A phenylalanine, flanked in its loop by a histidine and a tryptophan, marks this site on a bacterial DUF4209 domain-containing protein. Neighbouring loops and helices complete the surface, which faces a 65-residue minibinder with two helices. Nothing here has been measured in a laboratory: every structure is computed, and every outcome is a prediction from the modelled interface.

Target sequence: MDINKYIDEIILHSHFWNWAPDWQVVKEVYEAFPNSYSVLSPFAYSYLEELIRSITSEYGIEILNKDGTPQRRKVGTKLIELAIEENKHKSQELLTLLEELKLYFLTSKITDNGNNRNSVVHGYMHPKFWSDESFEKLIYDIARLSKFAGF

Starting binder sequence: MSLLEKLQAAYLKTHHAIHALQAEVDAAPDPNSPKVRRLRAIIERLEATREEIKEAHPDEYWRRQ

The predicted pose of the binder on its target:
Amino acid sequence: MDINKYIDEIILHSHFWNWAPDWQVVKEVYEAFPNSYSVLSPFAYSYLEELIRSITSEYGIEILNKDGTPQRRKVGTKLIELAIEENKHKSQELLTLLEELKLYFLTSKITDNGNNRNSVVHGYMHPKFWSDESFEKLIYDIARLSKFAGF
Amino acid sequence: MSLLEKLQAAYLKTHHAIHALQAEVDAAPDPNSPKVRRLRAIIERLEATREEIKEAHPDEYWRRQ
Repeated sequence: MDINKYIDEIILHSHFWNWAPDWQVVKEVYEAFPNSYSVLSPFAYSYLEELIRSITSEYGIEILNKDGTPQRRKVGTKLIELAIEENKHKSQELLTLLEELKLYFLTSKITDNGNNRNSVVHGYMHPKFWSDESFEKLIYDIARLSKFAGF
Repeated sequence: MSLLEKLQAAYLKTHHAIHALQAEVDAAPDPNSPKVRRLRAIIERLEATREEIKEAHPDEYWRRQ
């Protein structure tokens, strides 16, 4: 997989909300320090979540409860399900991609494995992100979604 | 406010209008009524406008970032 091709694709679609400089830093750090995948993954995961939100009715709006306090935005599985429902009339390519992306938001049941404190971190650090291959798959998936949402 | 910030605000207003009208289409009892067909046509034009707003951002803005 040519990771730089996909990071460049993300950058191409990330100028409108000014995410391109951050992705340029990601590109430079990963090229210089391939083991950086573990510290870059939380940024990439957070970017994916907001990219999904950008195709929903929740994007860029603060929803208030009856008492005037901010309503909590949907996250994780609830967010991806909203995105699927609100885009069900769109292209089959987008819907298929969103169904595939559900895997990133599964909360694994944490069982005690002894030495791995990272297994108690919430869903951003799904075990599939414990390798450079998993990080590069995440980048590939972000690049695919970027064509539809566009930051 | 900068031009980019004005475009970002216009994008969001258009985006939310699309979702509000789509909710009306989804709730309609007759999905083939003339009213629903008109709403879908409006949504399509708004979707095109939303993309045009995104593509109107100044090139010099992203070069400086």

Each mutant is made from the best design so far, the parent, and compared with it. All changes are in the binder.

The change p.Leu4Tyr falls early in the first helix, where leucine rests against target Phe16. Its predicted effect on binding is neutral, and the parent stands. Tyrosine keeps the contact and adds a hydrogen bond to the Phe16 backbone. Such a bond may earn little because it displaces bonds to water.

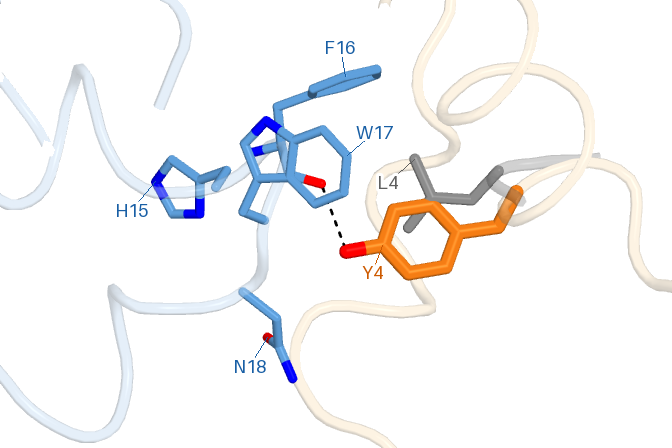
The p.Leu4Tyr change beside target His15, Phe16, Trp17 and Asn18, with the old side chain gray, the new one orange and target residues blue. Dashes in these pictures mark polar contacts in a single prediction; some don't hold up in repeat predictions, and the text doesn't count them.

In the second helix, p.Lys54Thr replaces a lysine that touches target Phe16 and hydrogen-bonds to the backbone of target Ala149. Taken on its own, the change appears binding-neutral in the model and is not kept. Threonine still meets Phe16 but loses the bond, while binder Tyr11 gains contact with target Trp17 and a bond to the backbone of target Gly150. Loss and gain may cancel.

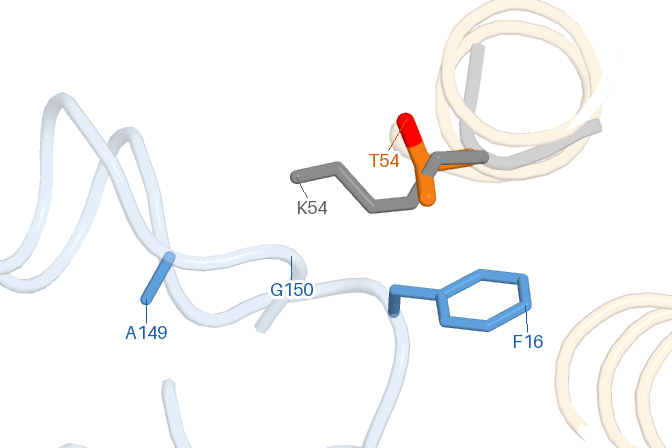
The p.Lys54Thr change with target Phe16, Ala149 and Gly150.

The mutant p.His19Phe alters a first-helix histidine lying against target Thr56, Ser57 and Glu86. Predicted binding is stronger, and this mutant becomes the parent. Phenylalanine has the same neighbours, although binder His15 loses touch with target Ile55. The contacts alone do not explain the gain; plausibly, a nonpolar ring covers this patch at a lower cost in shed water than histidine does.

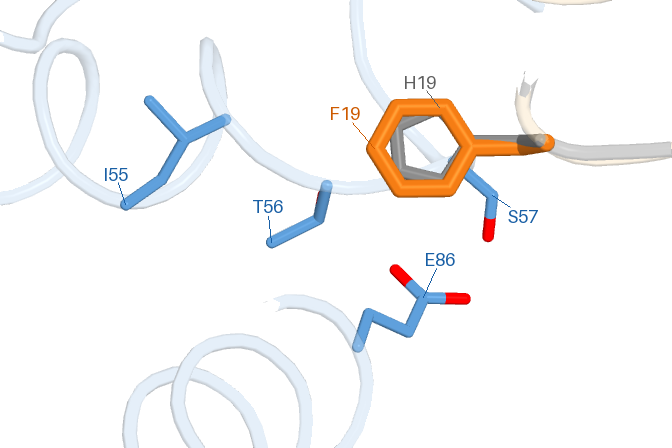
The p.His19Phe change with target Ile55, Thr56, Ser57 and Glu86.

With p.Gln8Val, the first helix gives up a glutamine that hydrogen-bonds to the backbone of target Phe16 and leans on both Phe16 and Trp17. By the model's reckoning, the mutant is a weaker binder than the parent, and it is set aside. Valine reaches only Trp17, and binder Leu4 also parts from Phe16. A short, branched side chain with no polar tip probably cannot hold this loop as glutamine does.

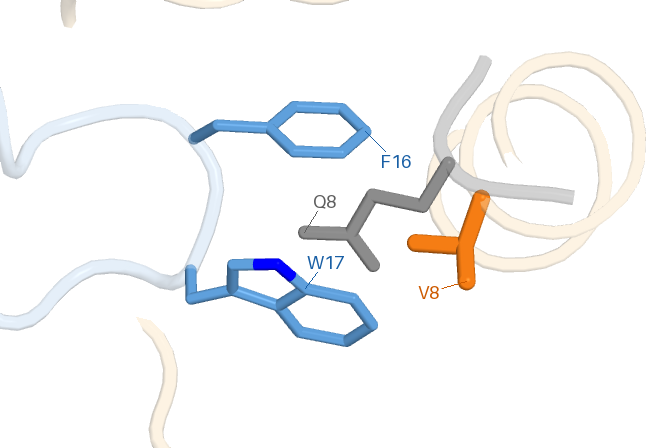
The p.Gln8Val change with target Phe16 and Trp17.

Near the end of the second helix, p.Tyr61Trp enlarges a ring that, in this parent, only grazes target His15. The mutant is predicted to bind about as well as the parent, so tyrosine stays. Tryptophan merely brushes target Asn18. Neither ring is much engaged in this pose, which may be why the extra size counts for little.

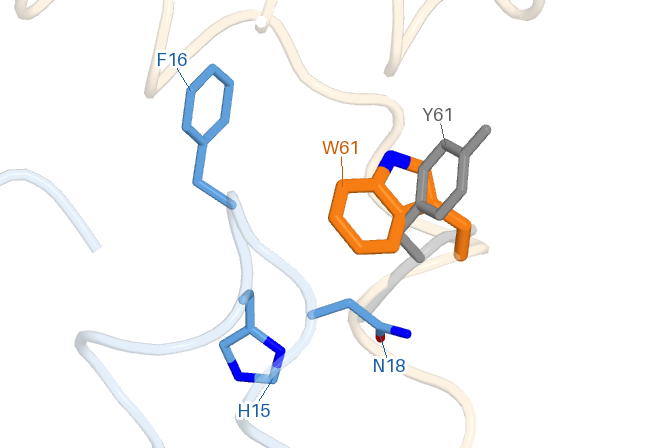
The p.Tyr61Trp change with target His15, Phe16 and Asn18.

The change p.Leu12Gln concerns a first-helix leucine nestled against target Trp17, Tyr59 and Gly60. Its computed effect on binding is a reduction, and leucine is retained. Glutamine still meets both aromatic residues but not Gly60. New contacts from binder His15 to target Tyr59 and from binder Phe19 to target Ile55 do not compensate. The likely cost is placing an amide, without a hydrogen-bond partner, where a hydrocarbon fits.

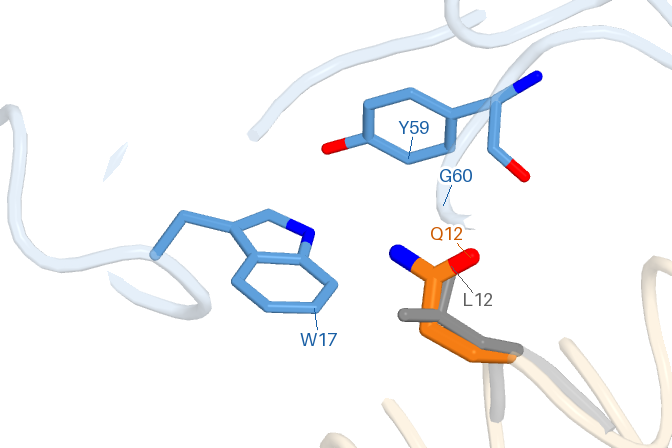
The p.Leu12Gln change with target Trp17, Tyr59 and Gly60.

The mutant p.Lys54Asn revisits the lysine that touches target Phe16 and bonds to the target's Ala149 backbone. In the model the change appears binding-neutral, and it is not adopted. Asparagine keeps the Phe16 contact and bonds to the backbone of target Gly150 instead. Together with the threonine result, this suggests that neither lysine's charge nor its particular hydrogen bond is essential.

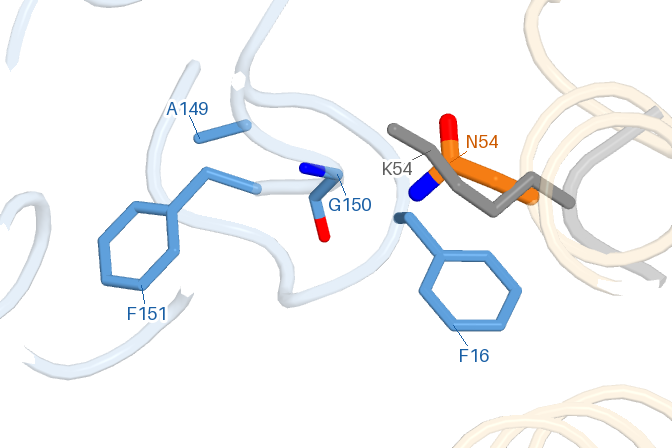
The p.Lys54Asn change with target Phe16, Ala149, Gly150 and Phe151.

Late in the first helix, p.Asp26Glu lengthens an acidic residue that has no persistent contact with the target. Predicted binding is essentially the same, and the parent remains. Glutamate comes near the like charge of target Glu85, while binder His15 picks up target Tyr59 and binder Phe19 picks up target Ile55. Any repulsion at this edge is probably softened by water.

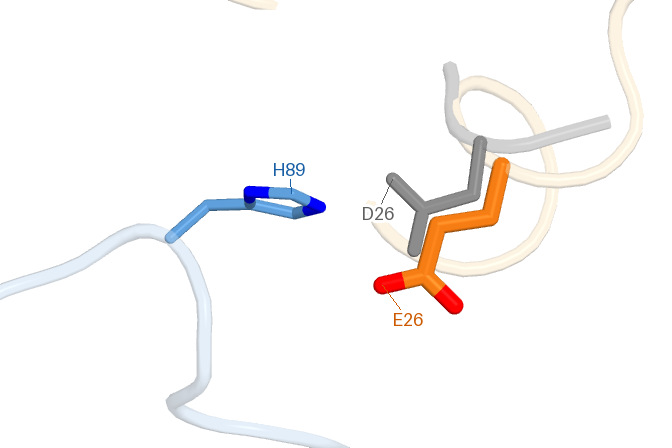
The p.Asp26Glu change near target His89.

The change p.Pro58Arg replaces a second-helix proline that makes no lasting contact with the target. The model rates this mutant a stronger binder than the parent, and it is carried forward. Arginine lies along target Leu12 and His15, and the pose shifts. Binder His57 gains a hydrogen bond to target His15, binder Lys54 bonds to the backbone of target Lys147, and binder His15 regains target Ile55. Meanwhile binder Leu4, Leu7 and Lys54 leave target Phe16. The gain may come from arginine's long reach, from restoring the backbone amide hydrogen that proline denies a helix, or from both.

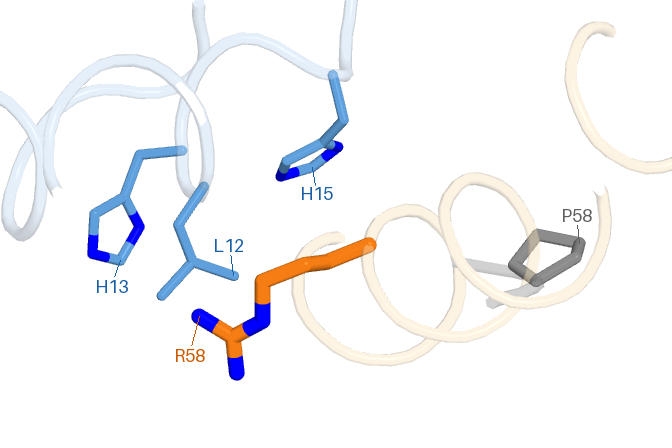
The p.Pro58Arg change with target Leu12, His13 and His15, the old binder superimposed on the new pose.

With p.Phe19Gly, the ring covering target Thr56, Ser57 and Glu86 is removed altogether. The mutant is predicted to bind less avidly than the parent and is discarded. Glycine holds no steady contact with the target. The uncovered patch is the likely cause, and glycine's flexibility may also loosen the helix.

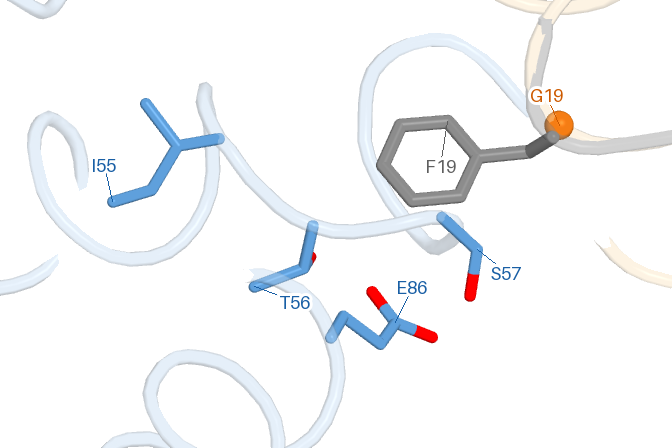
The p.Phe19Gly change with target Ile55, Thr56, Ser57 and Glu86.

The change p.Lys35Arg exchanges basic residues early in the second helix, where lysine does not engage the target. Its predicted effect on binding is neutral, and lysine stays. Arginine finds no partner either, as expected of a conservative change away from the interface.

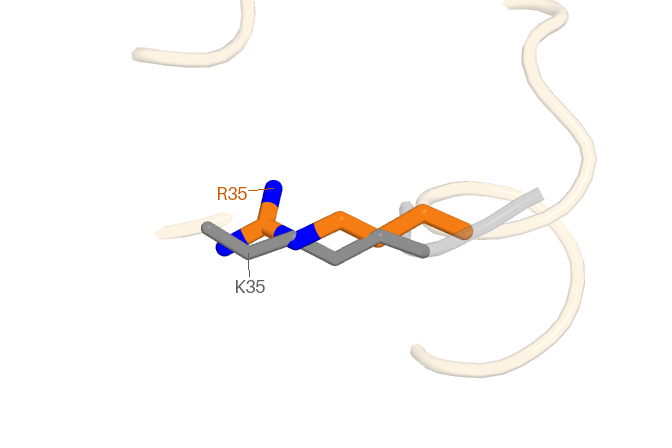
The p.Lys35Arg change, with no target residue close enough to draw.

The mutant p.Phe19Glu puts an acid in place of the ring that rests on target Thr56, Ser57 and Glu86. Taken on its own, the change appears to disfavor binding in the model, and phenylalanine is kept. Glutamate touches only Ser57 and brings its charge close to that of Glu86, while binder His15 loses target Ile55. Lost coverage and repulsion probably both contribute. Of the residues tried here, the large nonpolar ring fares best.

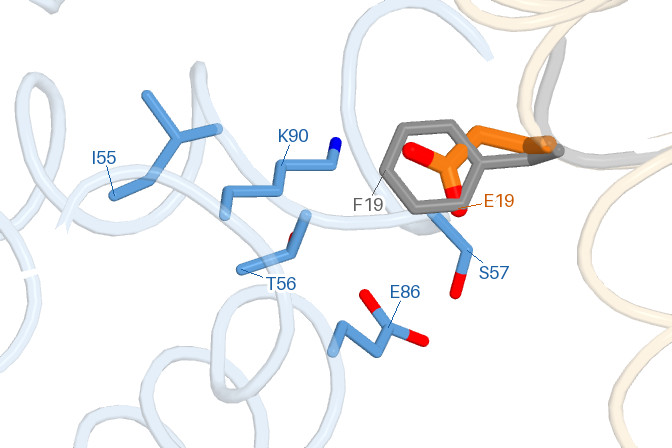
The p.Phe19Glu change with target Ile55, Thr56, Ser57, Glu86 and Lys90.

The change p.Lys54Phe replaces a lysine that now hydrogen-bonds to the backbone at target Lys147 and Ala149. Predicted binding is stronger, and the mutant takes over as parent. Phenylalanine gives up those bonds and settles against target His15, Phe16 and Gly150. Binder His16 also gains target Gly60, and the backbone of binder Arg58 bonds to target His15. Burying a ring among the target's rings seems to offer more than polar contacts do, though threonine and asparagine were tried before the pose shifted.

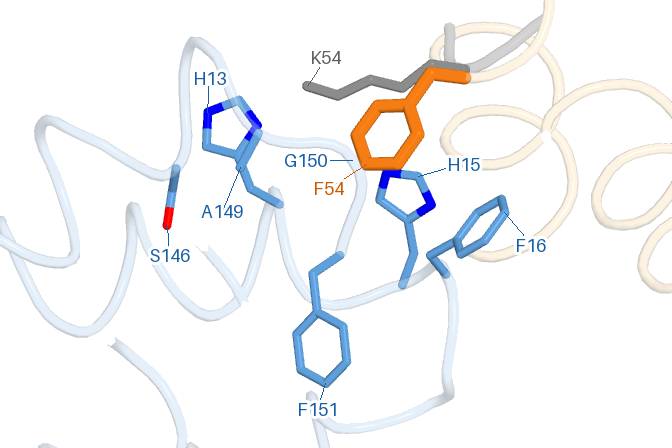
The p.Lys54Phe change with target His15, Phe16, Ala149, Gly150 and their neighbours.

In the first helix, p.His15Glu replaces the binder histidine that sits against target Ile55 and Tyr59 and hydrogen-bonds to the backbone of target Thr56. By the model's reckoning, the mutant is a far weaker binder than the parent, and it is dropped. Glutamate only skims these residues and target Ser54. Added contacts from binder Leu12 to target Phe16 and from binder Phe19 to target Ile55 do not rescue it. Histidine probably supplies both a fitting ring and a donor for a backbone carbonyl, and a carboxylate offers neither.

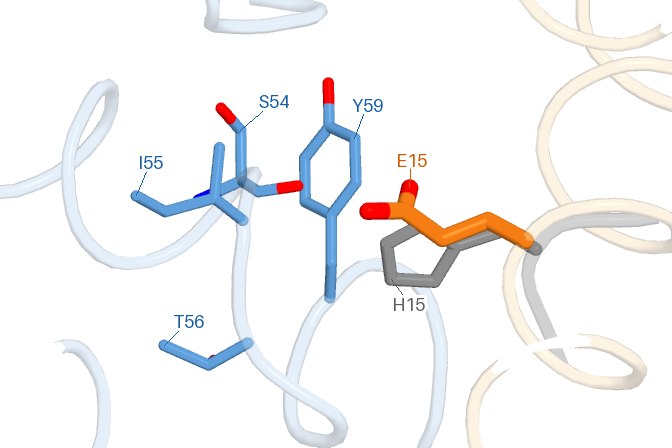
The p.His15Glu change with target Ser54, Ile55, Thr56 and Tyr59.

The change p.Glu47Ala shortens a second-helix glutamate that forms a salt bridge with target Lys90. The mutant is expected to bind less avidly than the parent, so glutamate stays. Alanine makes no sustained contact, and binder His16 loses target Gly60. The missing ion pair is the likely cause, especially as binder Arg50 also lies near Lys90 and the acid may buffer their like charges.

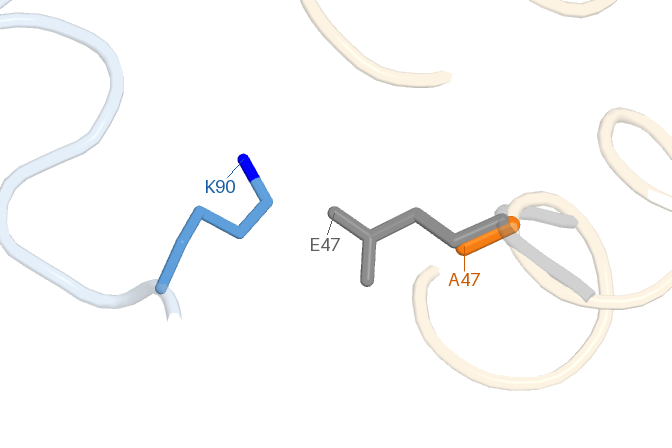
The p.Glu47Ala change with target Lys90.

In the loop between the binder's helices, p.Pro29Gly replaces a proline that stays clear of the target. The computed effect on binding is neutral, and the parent is unchanged. Glycine is equally uninvolved, so any added flexibility seems not to reach the interface.

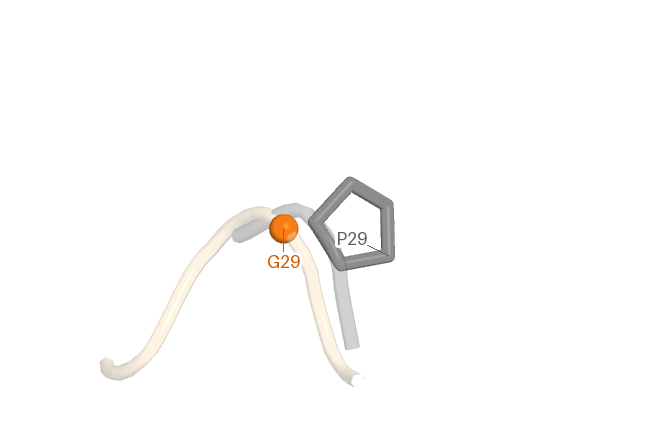
The p.Pro29Gly change, with no target residue near enough to show.

The mutant p.Tyr61Lys alters a tyrosine that, in the current parent, lies against target His15, Asn18 and Ala20 and hydrogen-bonds to Asn18. The change appears to disfavor binding severely in the model and is not kept. Lysine preserves the bond and the His15 contact but loses the rest of the packing. Binder Trp62 trades target Ile11 for target His15, binder Arg58 loses its backbone bond, and binder His16 leaves target Gly60. A broad ring thus seems to matter more than the hydrogen bond, which also fits the earlier tolerance of tryptophan, albeit in a different pose.

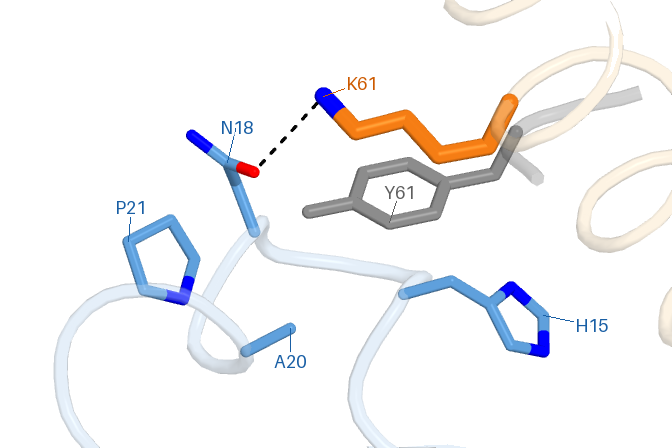
The p.Tyr61Lys change with target His15, Asn18, Ala20 and Pro21.

Next door, p.Trp62Phe shrinks a ring that covers target Ile11, Leu12 and Ala20 and hydrogen-bonds to the backbone of that leucine. Predicted binding is about the same, and tryptophan remains. Phenylalanine keeps target Ile11 and Leu12 but forgoes Ala20 and the bond, while the binder's own Leu12 loses target Trp17. Covering the aliphatic pair appears to be enough.

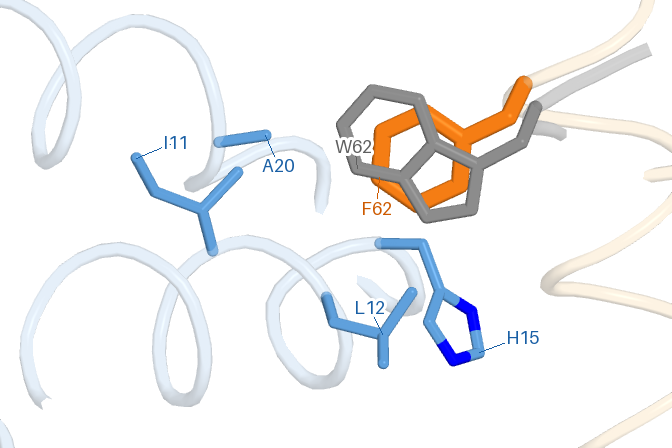
The p.Trp62Phe change with target Ile11, Leu12, His15 and Ala20.

The best design overall is p.His19Phe/p.Lys54Phe/p.Pro58Arg. It is predicted to bind far better than the starting design, and its interface is modelled with confidence.

Final binder sequence: MSLLEKLQAAYLKTHHAIFALQAEVDAAPDPNSPKVRRLRAIIERLEATREEIFEAHRDEYWRRQ

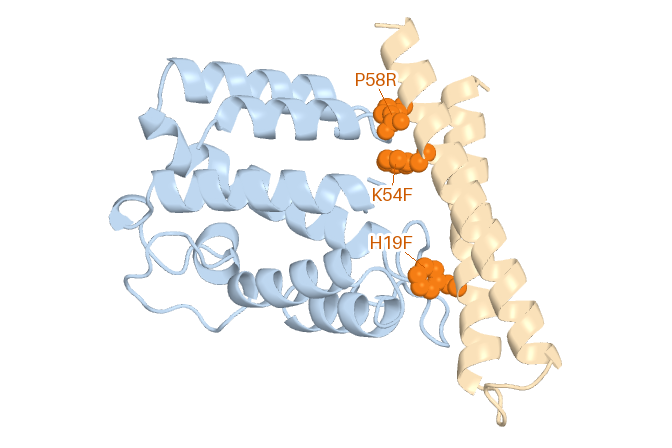
The whole final complex, with the target pale blue, the binder pale orange and the side chains that differ from the start as orange spheres.

The predictions favor a binder that holds the target's His15–Asn18 loop between two helices while also covering the stretch from Ile55 to Ile61. On the binder's first helix, they favor glutamine at 8 to bond to the target's Phe16 backbone, a nonpolar side chain at 12 against target Trp17 and Tyr59, histidine at 15 to bond to the target's Thr56 backbone, and a nonpolar ring at 19 beside target Glu86. Binder Tyr11, His16 and His57 also line the modelled interface, but their requirements are untested.

On the second helix, the predictions favor an acid at 47 opposite target Lys90, phenylalanine at 54 against target His15 and Phe16, arginine over proline at 58, and aromatic rings at 61 and 62. They disfavor acids at binder positions 15 and 19, an amide at 12, lysine at 61, and side chains too short to reach their partners at 8, 19 and 47. The changes tried at 4, 26, 29 and 35 make little predicted difference. On this target, the computed gains go with closer side-chain coverage more than with an added hydrogen bond alone.